User: The target is a DUF1403 family protein from Hyphomicrobiales.

Target sequence: MARAAQESYALAAELSRRSNILLSVAPKLRAKKAARVVDLLLADDCVSAPGAATSAGLSDRATRRLFDRLMALGAVRELSGRGNFRLYGL

Starting binder: SAFEEAVRIARESLERTLRRLEERAKAEAGENSEEYKEWMRFIRRLAPRLLKYVTRKLRAHFEKHFDFDFDDEDDQ

The two are predicted to dock like this:
């Protein structure tokens, strides 16, 4: 039980750190479409690039560029490196 | 409980970051700039959703790790 609590505090700190990064880079994100992609990331455990493109009204290319930028800013991680379907999460 | 404490830790961390970002934005951009207004709108919308996301992740972790504590089979 004590081990589980310590792991939970560590998880809270890690999630807070990632969330604080996203808050800090928010001014560098433009437009309503970036906000929609962020909303998807917060609602789901992971988001595919095609799913984000459909939901945000972006082309596939624009969506990949957005995720590349979010990764470069440190706000988002790629969770899967498989071919035609990449998964992204915070 | 440990879950409630973990959520409190996350909430307080996000609130501290929010306050710092608001003060910096006010100092750098000025309260009347369109850049400040857009930033504050986005941050004020985003921060509660981030806390909700963190809470959901913490709850799932506790439910998985403390299965016997969070199993509601005890109706029996």
């Amino acid at each position: 039980m004590a081990r589980a609590a310590q792991e939970s505090y560590a998880l809270a700190a890690e999630l807070s750190r990632r969330s604080n990064i996203l808050l800090s880079v928010a001014p560098k994100l433009r437009a309503k479409k970036a906000a929609r992609v962020v909303d998807l990331l917060l609602a789901d455990d992971c988001v595919s690039a095609p799913g984000a493109a459909t939901s945000a009204g972006l082309s596939d290319r624009a969506t990949r560029r957005l995720f590349d930028r979010l990764m470069a800013l440190g706000a988002v991680r790629e969770l899967s490196g498989r071919g035609n379907f990449r998964l992204y999460g915070l | 409980s440990a879950f409630e404490e973990a959520v409190r830790i996350a909430r307080e961390s996000l609130e501290r970051t929010l306050r710092r970002l608001e003060e910096r934005a006010k100092a750098e951009a000025g309260e009347n700039s369109e850049e400040y207004k857009e930033w504050m709108r986005f941050i004020r919308r985003l921060a509660p959703r981030l806390l909700k996301y963190v809470t959901r992740k913490l709850r799932a972790h506790f439910e998985k790790h403390f299965d016997f504590d969070f199993d509601d089979e005890d109706d029996q």

Advisor: All structures and outcomes here come from computational prediction, without experimental confirmation.

User: What does F66L do to the binder?

Advisor: The prediction is essentially unchanged. With either side chain at this second-helix position, the binder cannot be placed reliably on the target. The starting design remains the running best.

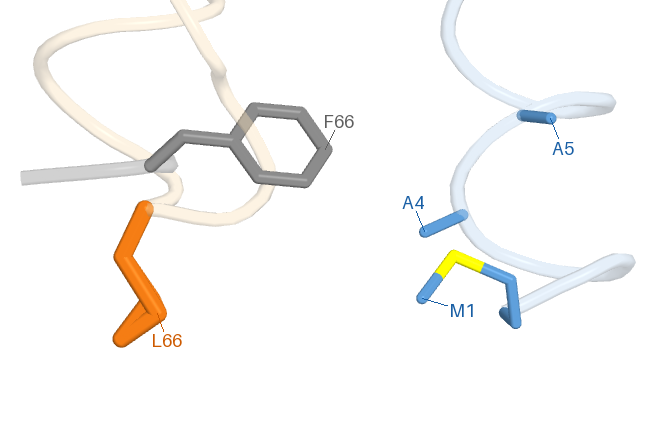
F66L near target M1, A4 and A5, with the old side chain gray, the new one orange and target residues blue. These views use one predicted model apiece and draw its polar contacts as dashes; the text follows the consensus of the predictions, so the two can differ.

User: What about G30D+H61F?

Advisor: This mutant outperforms the start in silico and becomes the running best. The binder now has a defined pose, with F61 against target E7, S8 and L11, while D30, in the loop, makes no lasting target contact. A nonpolar ring plausibly suits that patch better than histidine, though neither mutation is tested alone.

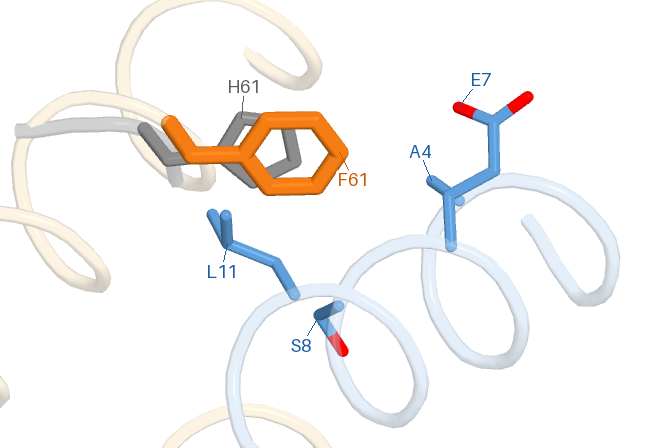
H61F beside target A4, E7, S8 and L11.

User: And R49K+K57Q?

Advisor: Predicted affinity holds level, so neither is kept. Binder K49 preserves the salt bridge to target D39 but loses arginine's contact with L42. Binder Q57 still lies against target L15 and replaces a salt bridge to D45 with a hydrogen bond. These polar pairings seem to allow substitutes.

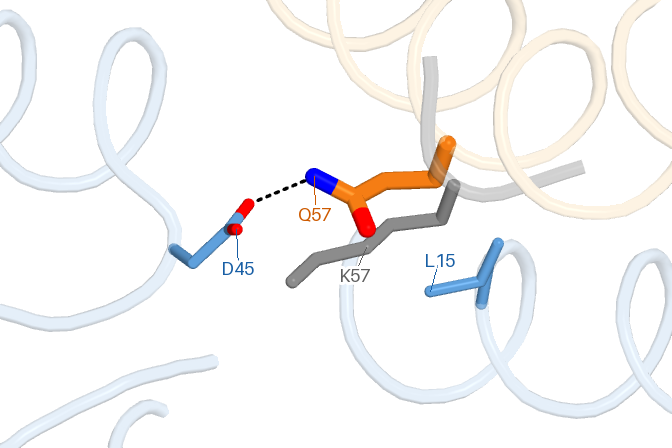
K57Q with target L15 and D45.

User: How does V54I fare?

Advisor: The modelled interface improves, and I54 is carried forward. Both side chains reach from the second helix to target L15, while binder W39 loses contact with target R30. The extra carbon may fit the leucine more snugly, but no new contact confirms that.

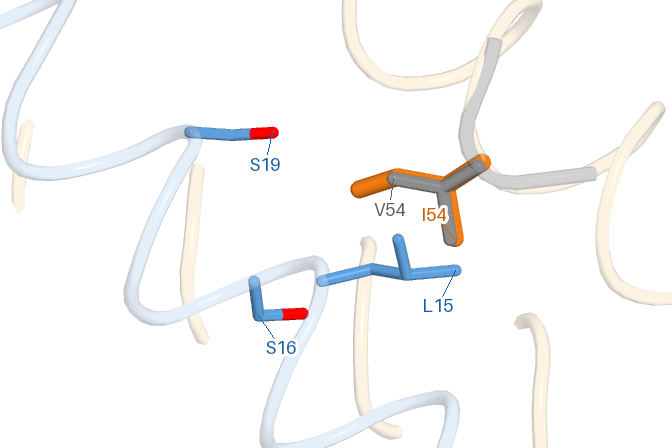
V54I near target L15, S16 and S19.

User: What happens with W39E?

Advisor: It is predicted to boost binding and joins the running best. The glutamate touches target P27, as the tryptophan did. Elsewhere, binder E5 gains a hydrogen bond to target Y9, and binder A47 meets target L23. An acid may suit the neighbourhood of target K28, although no salt bridge appears.

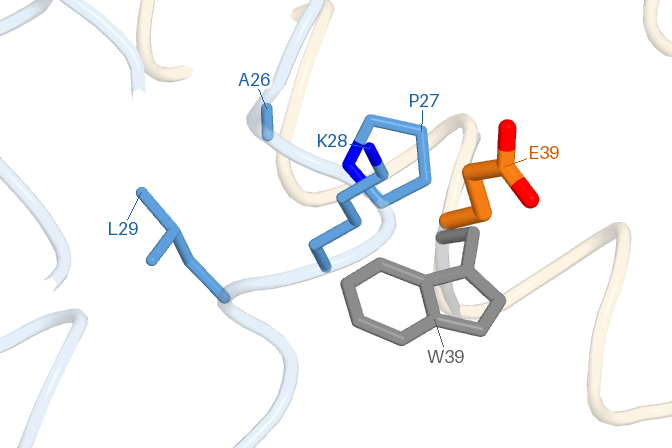
W39E beside target A26, P27, K28 and L29.

User: And A27E?

Advisor: The prediction stays about the same, so it is dropped. Neither residue at this first-helix position engages the target. The hydrogen bond from binder E5 to target Y9 disappears at no evident cost.

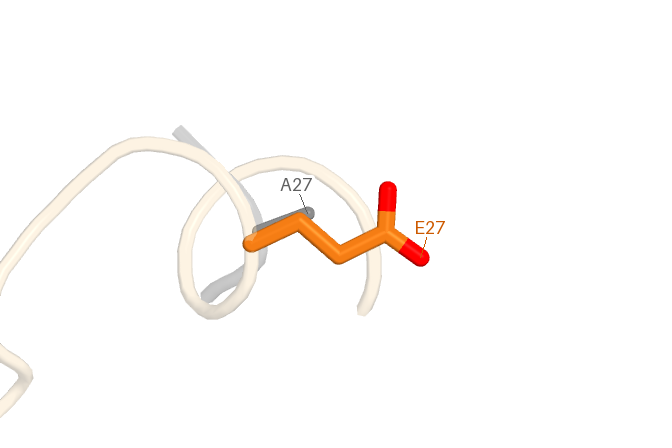
A27E, with no target residue close enough to draw.

User: What about E73D?

Advisor: Predicted binding hardly moves, and E73 stays. Both acids, near the binder's C-terminus, lack a steady partner on the target. Binder E5 again loses its hydrogen bond, which suggests that bond matters little.

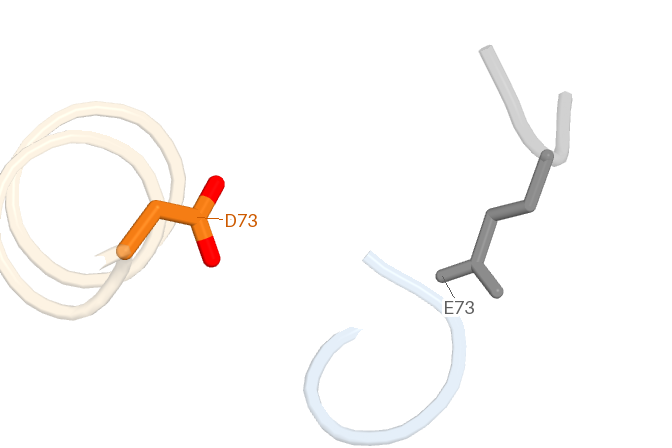
E73D, with the old binder laid onto the new pose and no target residue near enough to show.

User: How does L14R+F61A do?

Advisor: It underperforms badly in silico and is discarded. Binder L14 touched target S19, and F61 covered target E7, S8 and L11, but the mutant has no reliable pose at all. Removing the ring and putting a charge in place of leucine could each contribute.

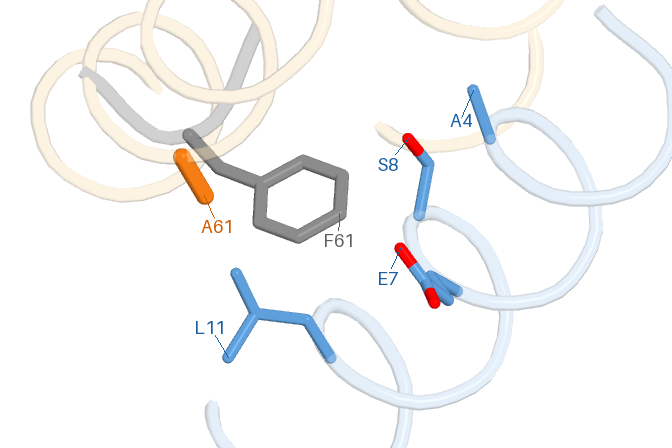
F61A with target A4, E7, S8 and L11.

User: And A2T?

Advisor: It draws level in the prediction and is not adopted. Binder A2 only grazes target A5, S8 and Y9, whereas threonine rests against A5 and Y9. Closer contact at this tip apparently adds little.

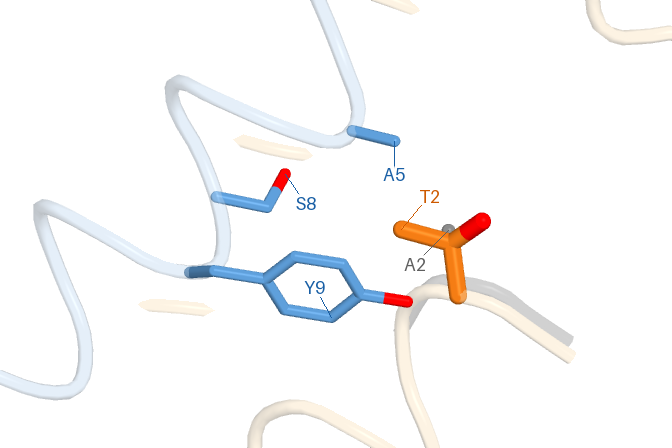
A2T near target A5, S8 and Y9.

User: What does L21I+Y53I do?

Advisor: Predicted affinity falls sharply, so the running best stands. Binder I21 keeps leucine's contacts with target L23 and S24, but I53 retains only target L42, losing tyrosine's reach to L90. Binder R56 also loses its hydrogen bond to the target L42 backbone, and binder K57 its salt bridge to target D45. Those losses point toward position 53, without clearing L21I.

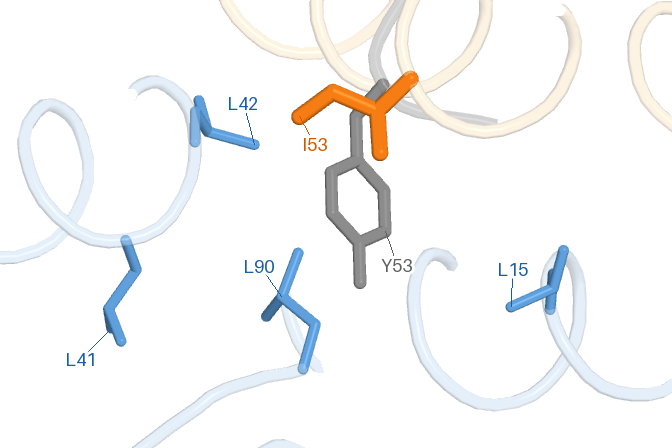
Y53I among target L15, L41, L42 and L90.

User: What about I9V+F61Y?

Advisor: The modelled interface deteriorates, and both are rejected. Shortening binder I9 removes its contact with target Y9. Binder Y61 keeps the ring's contacts and adds a hydrogen bond to target E7, yet the pair still loses ground. Either the lost packing or a partly buried hydroxyl could be responsible.

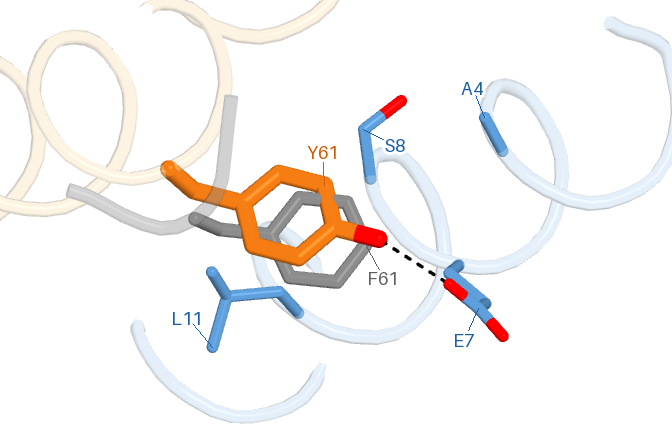
F61Y beside target A4, E7, S8 and L11.

User: And A6L?

Advisor: It comes out ahead in the prediction and becomes the running best. Alanine on the first helix reached only target Y9, while leucine spans S8, Y9 and A12, probably covering more nonpolar surface. Other contacts shift too, with binder Y53 now meeting target L15.

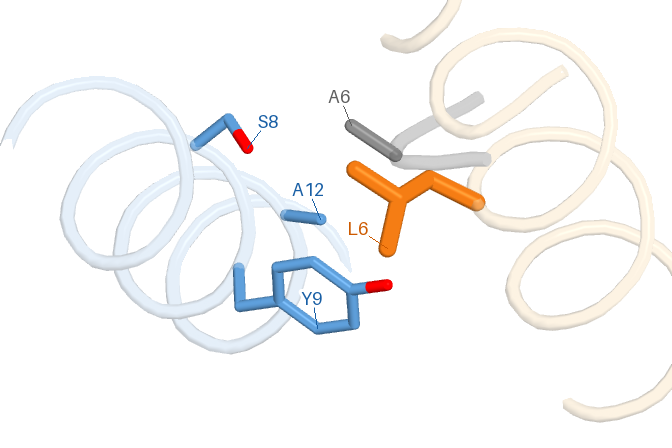
A6L against target S8, Y9 and A12.

User: How does I43N fare?

Advisor: It is predicted to diminish binding, so I43 stays. Isoleucine sits against target P27, whereas asparagine merely brushes L23, A26 and P27, and binder F42 loses target A31. A polar amide is likely a poor match for this nonpolar patch.

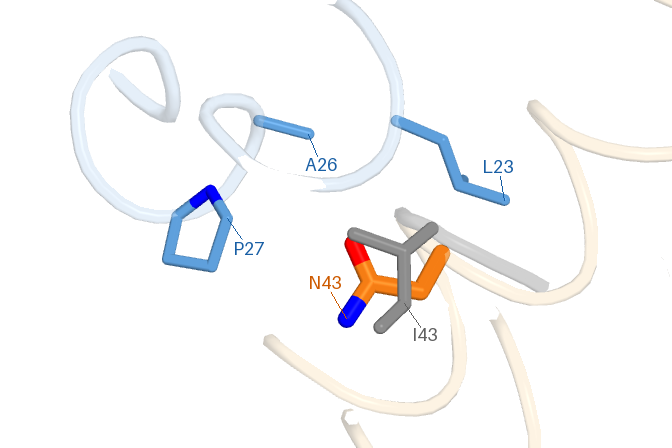
I43N near target L23, A26 and P27.

User: What happens with L50A+Y53L?

Advisor: Predicted affinity rises, and both enter the running best. Binder L50 lay against target S19 and L23, which alanine only skims. Binder L53 gives up target L15 but holds both L42 and L90, unlike the earlier isoleucine. Binder R24 gains a hydrogen bond to the target S24 backbone, despite nearing the like-charged K28. Smaller side chains may let the helices settle differently, but the credit cannot be divided.

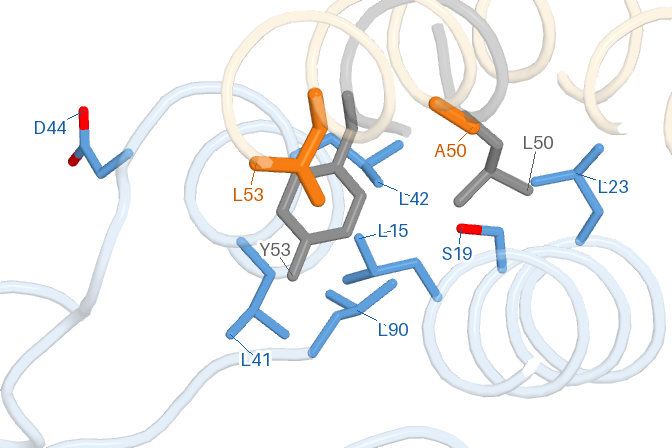
L50A+Y53L among target L15, S19, L23, L42 and L90.

User: And E38D?

Advisor: The modelled interface is neither better nor worse, and E38 is retained. Neither acid makes steady contact with the target, so shortening it has little to disturb.

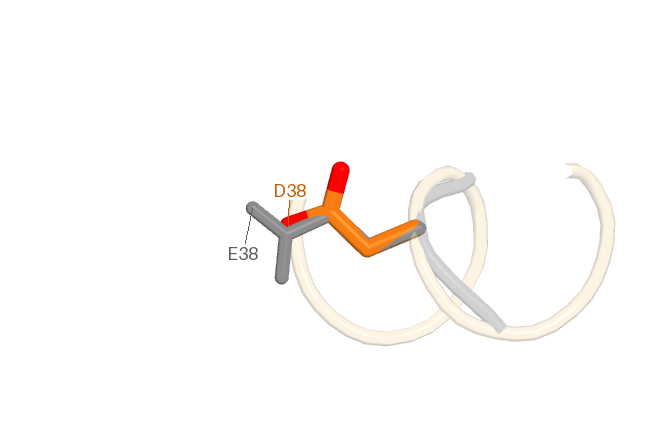
E38D, with no target residue within drawing distance.

User: What about L18R?

Advisor: This mutant comes out behind in the prediction and is set aside. Binder L18 only just reaches target L23, and arginine finds no partner. The bond from binder R24 to target S24 vanishes, as does the salt bridge from binder E28 to target K28. The leucine may help position the first helix.

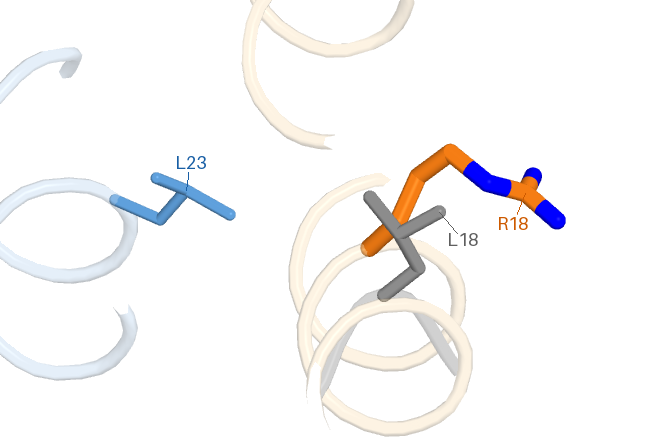
L18R near target L23.

User: How does A2L+I43N do?

Advisor: The modelled interface deteriorates severely, and neither is kept. Binder L2 gains contacts with target A5 and Y9, but N43 again only grazes P27, and binder R24 loses its hydrogen bond. I43N was unfavorable alone on an earlier background, so it probably contributes, though A2L may add to the drop.

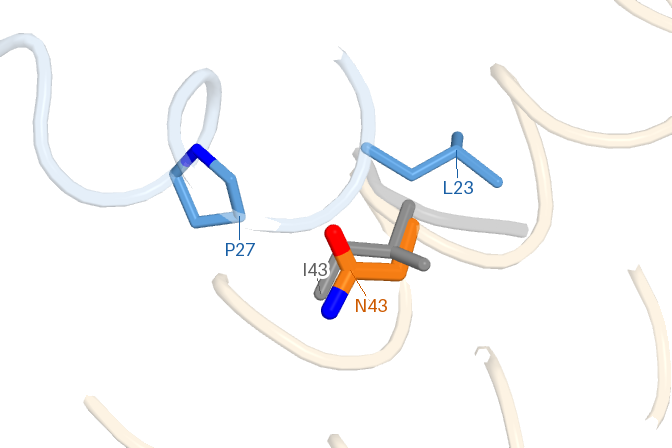
I43N beside target L23 and P27.

User: And I54V?

Advisor: Predicted affinity is about unchanged, so I54 stays. Both residues contact target L15. Isoleucine's earlier advantage does not recur, perhaps because neighbouring positions 50 and 53 have since changed.

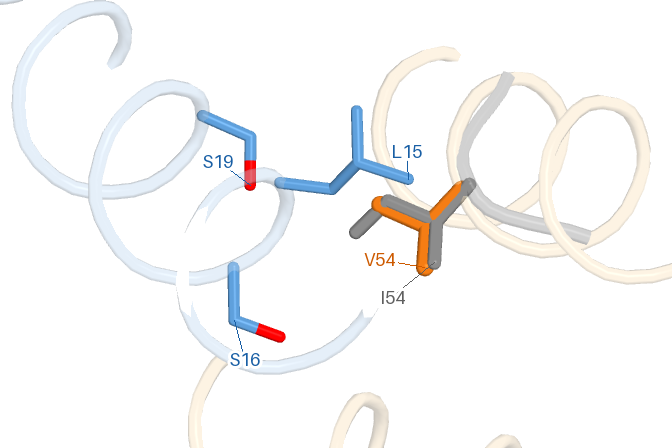
I54V near target L15, S16 and S19.

User: Which design is best overall, and what does this target want?

Advisor: The best carries A6L+G30D+W39E+L50A+Y53L+V54I+H61F. It far outperforms the start in silico, with a confidently modelled interface.

Final binder: SAFEELVRIARESLERTLRRLEERAKAEADENSEEYKEEMRFIRRLAPRALKLITRKLRAFFEKHFDFDFDDEDDQ

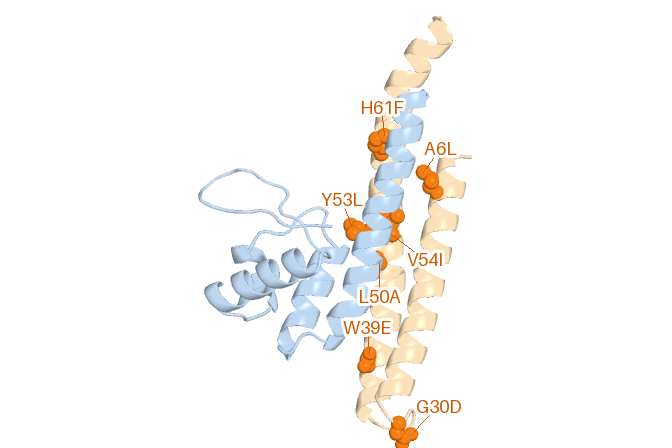
The final complex, with the target pale blue, the binder pale orange and side chains that differ from the start as orange spheres.

The predictions favor nonpolar side chains along the target's N-terminal helix: binder L6 against S8, Y9 and A12, binder F61 against A4, E7, S8 and L11, and isoleucine or valine at 54 against L15. Further along, they favor binder I43 on target P27, with glutamate over tryptophan at 39, and binder L53 on target L42 and L90, in combination with A50. Binder F42 and L46, never varied, add packing around target P27 and L23 respectively.

Polar contacts complete the modelled interface. Binder R45 and R49 pair with target D39, binder R56 with target D45, and binder E28 with target K28, while binder S13 and T17 hydrogen-bond to target N20. Of these positions only 49 is varied, and it appears to accept lysine.

The predictions argue against asparagine at binder position 43 and arginine at 18, each unfavorable alone. L14R+F61A, L21I+Y53I and I9V+F61Y are also disfavored, though only as pairs. The mutations tried at 27, 38 and 73, away from the interface, offer no predicted gain.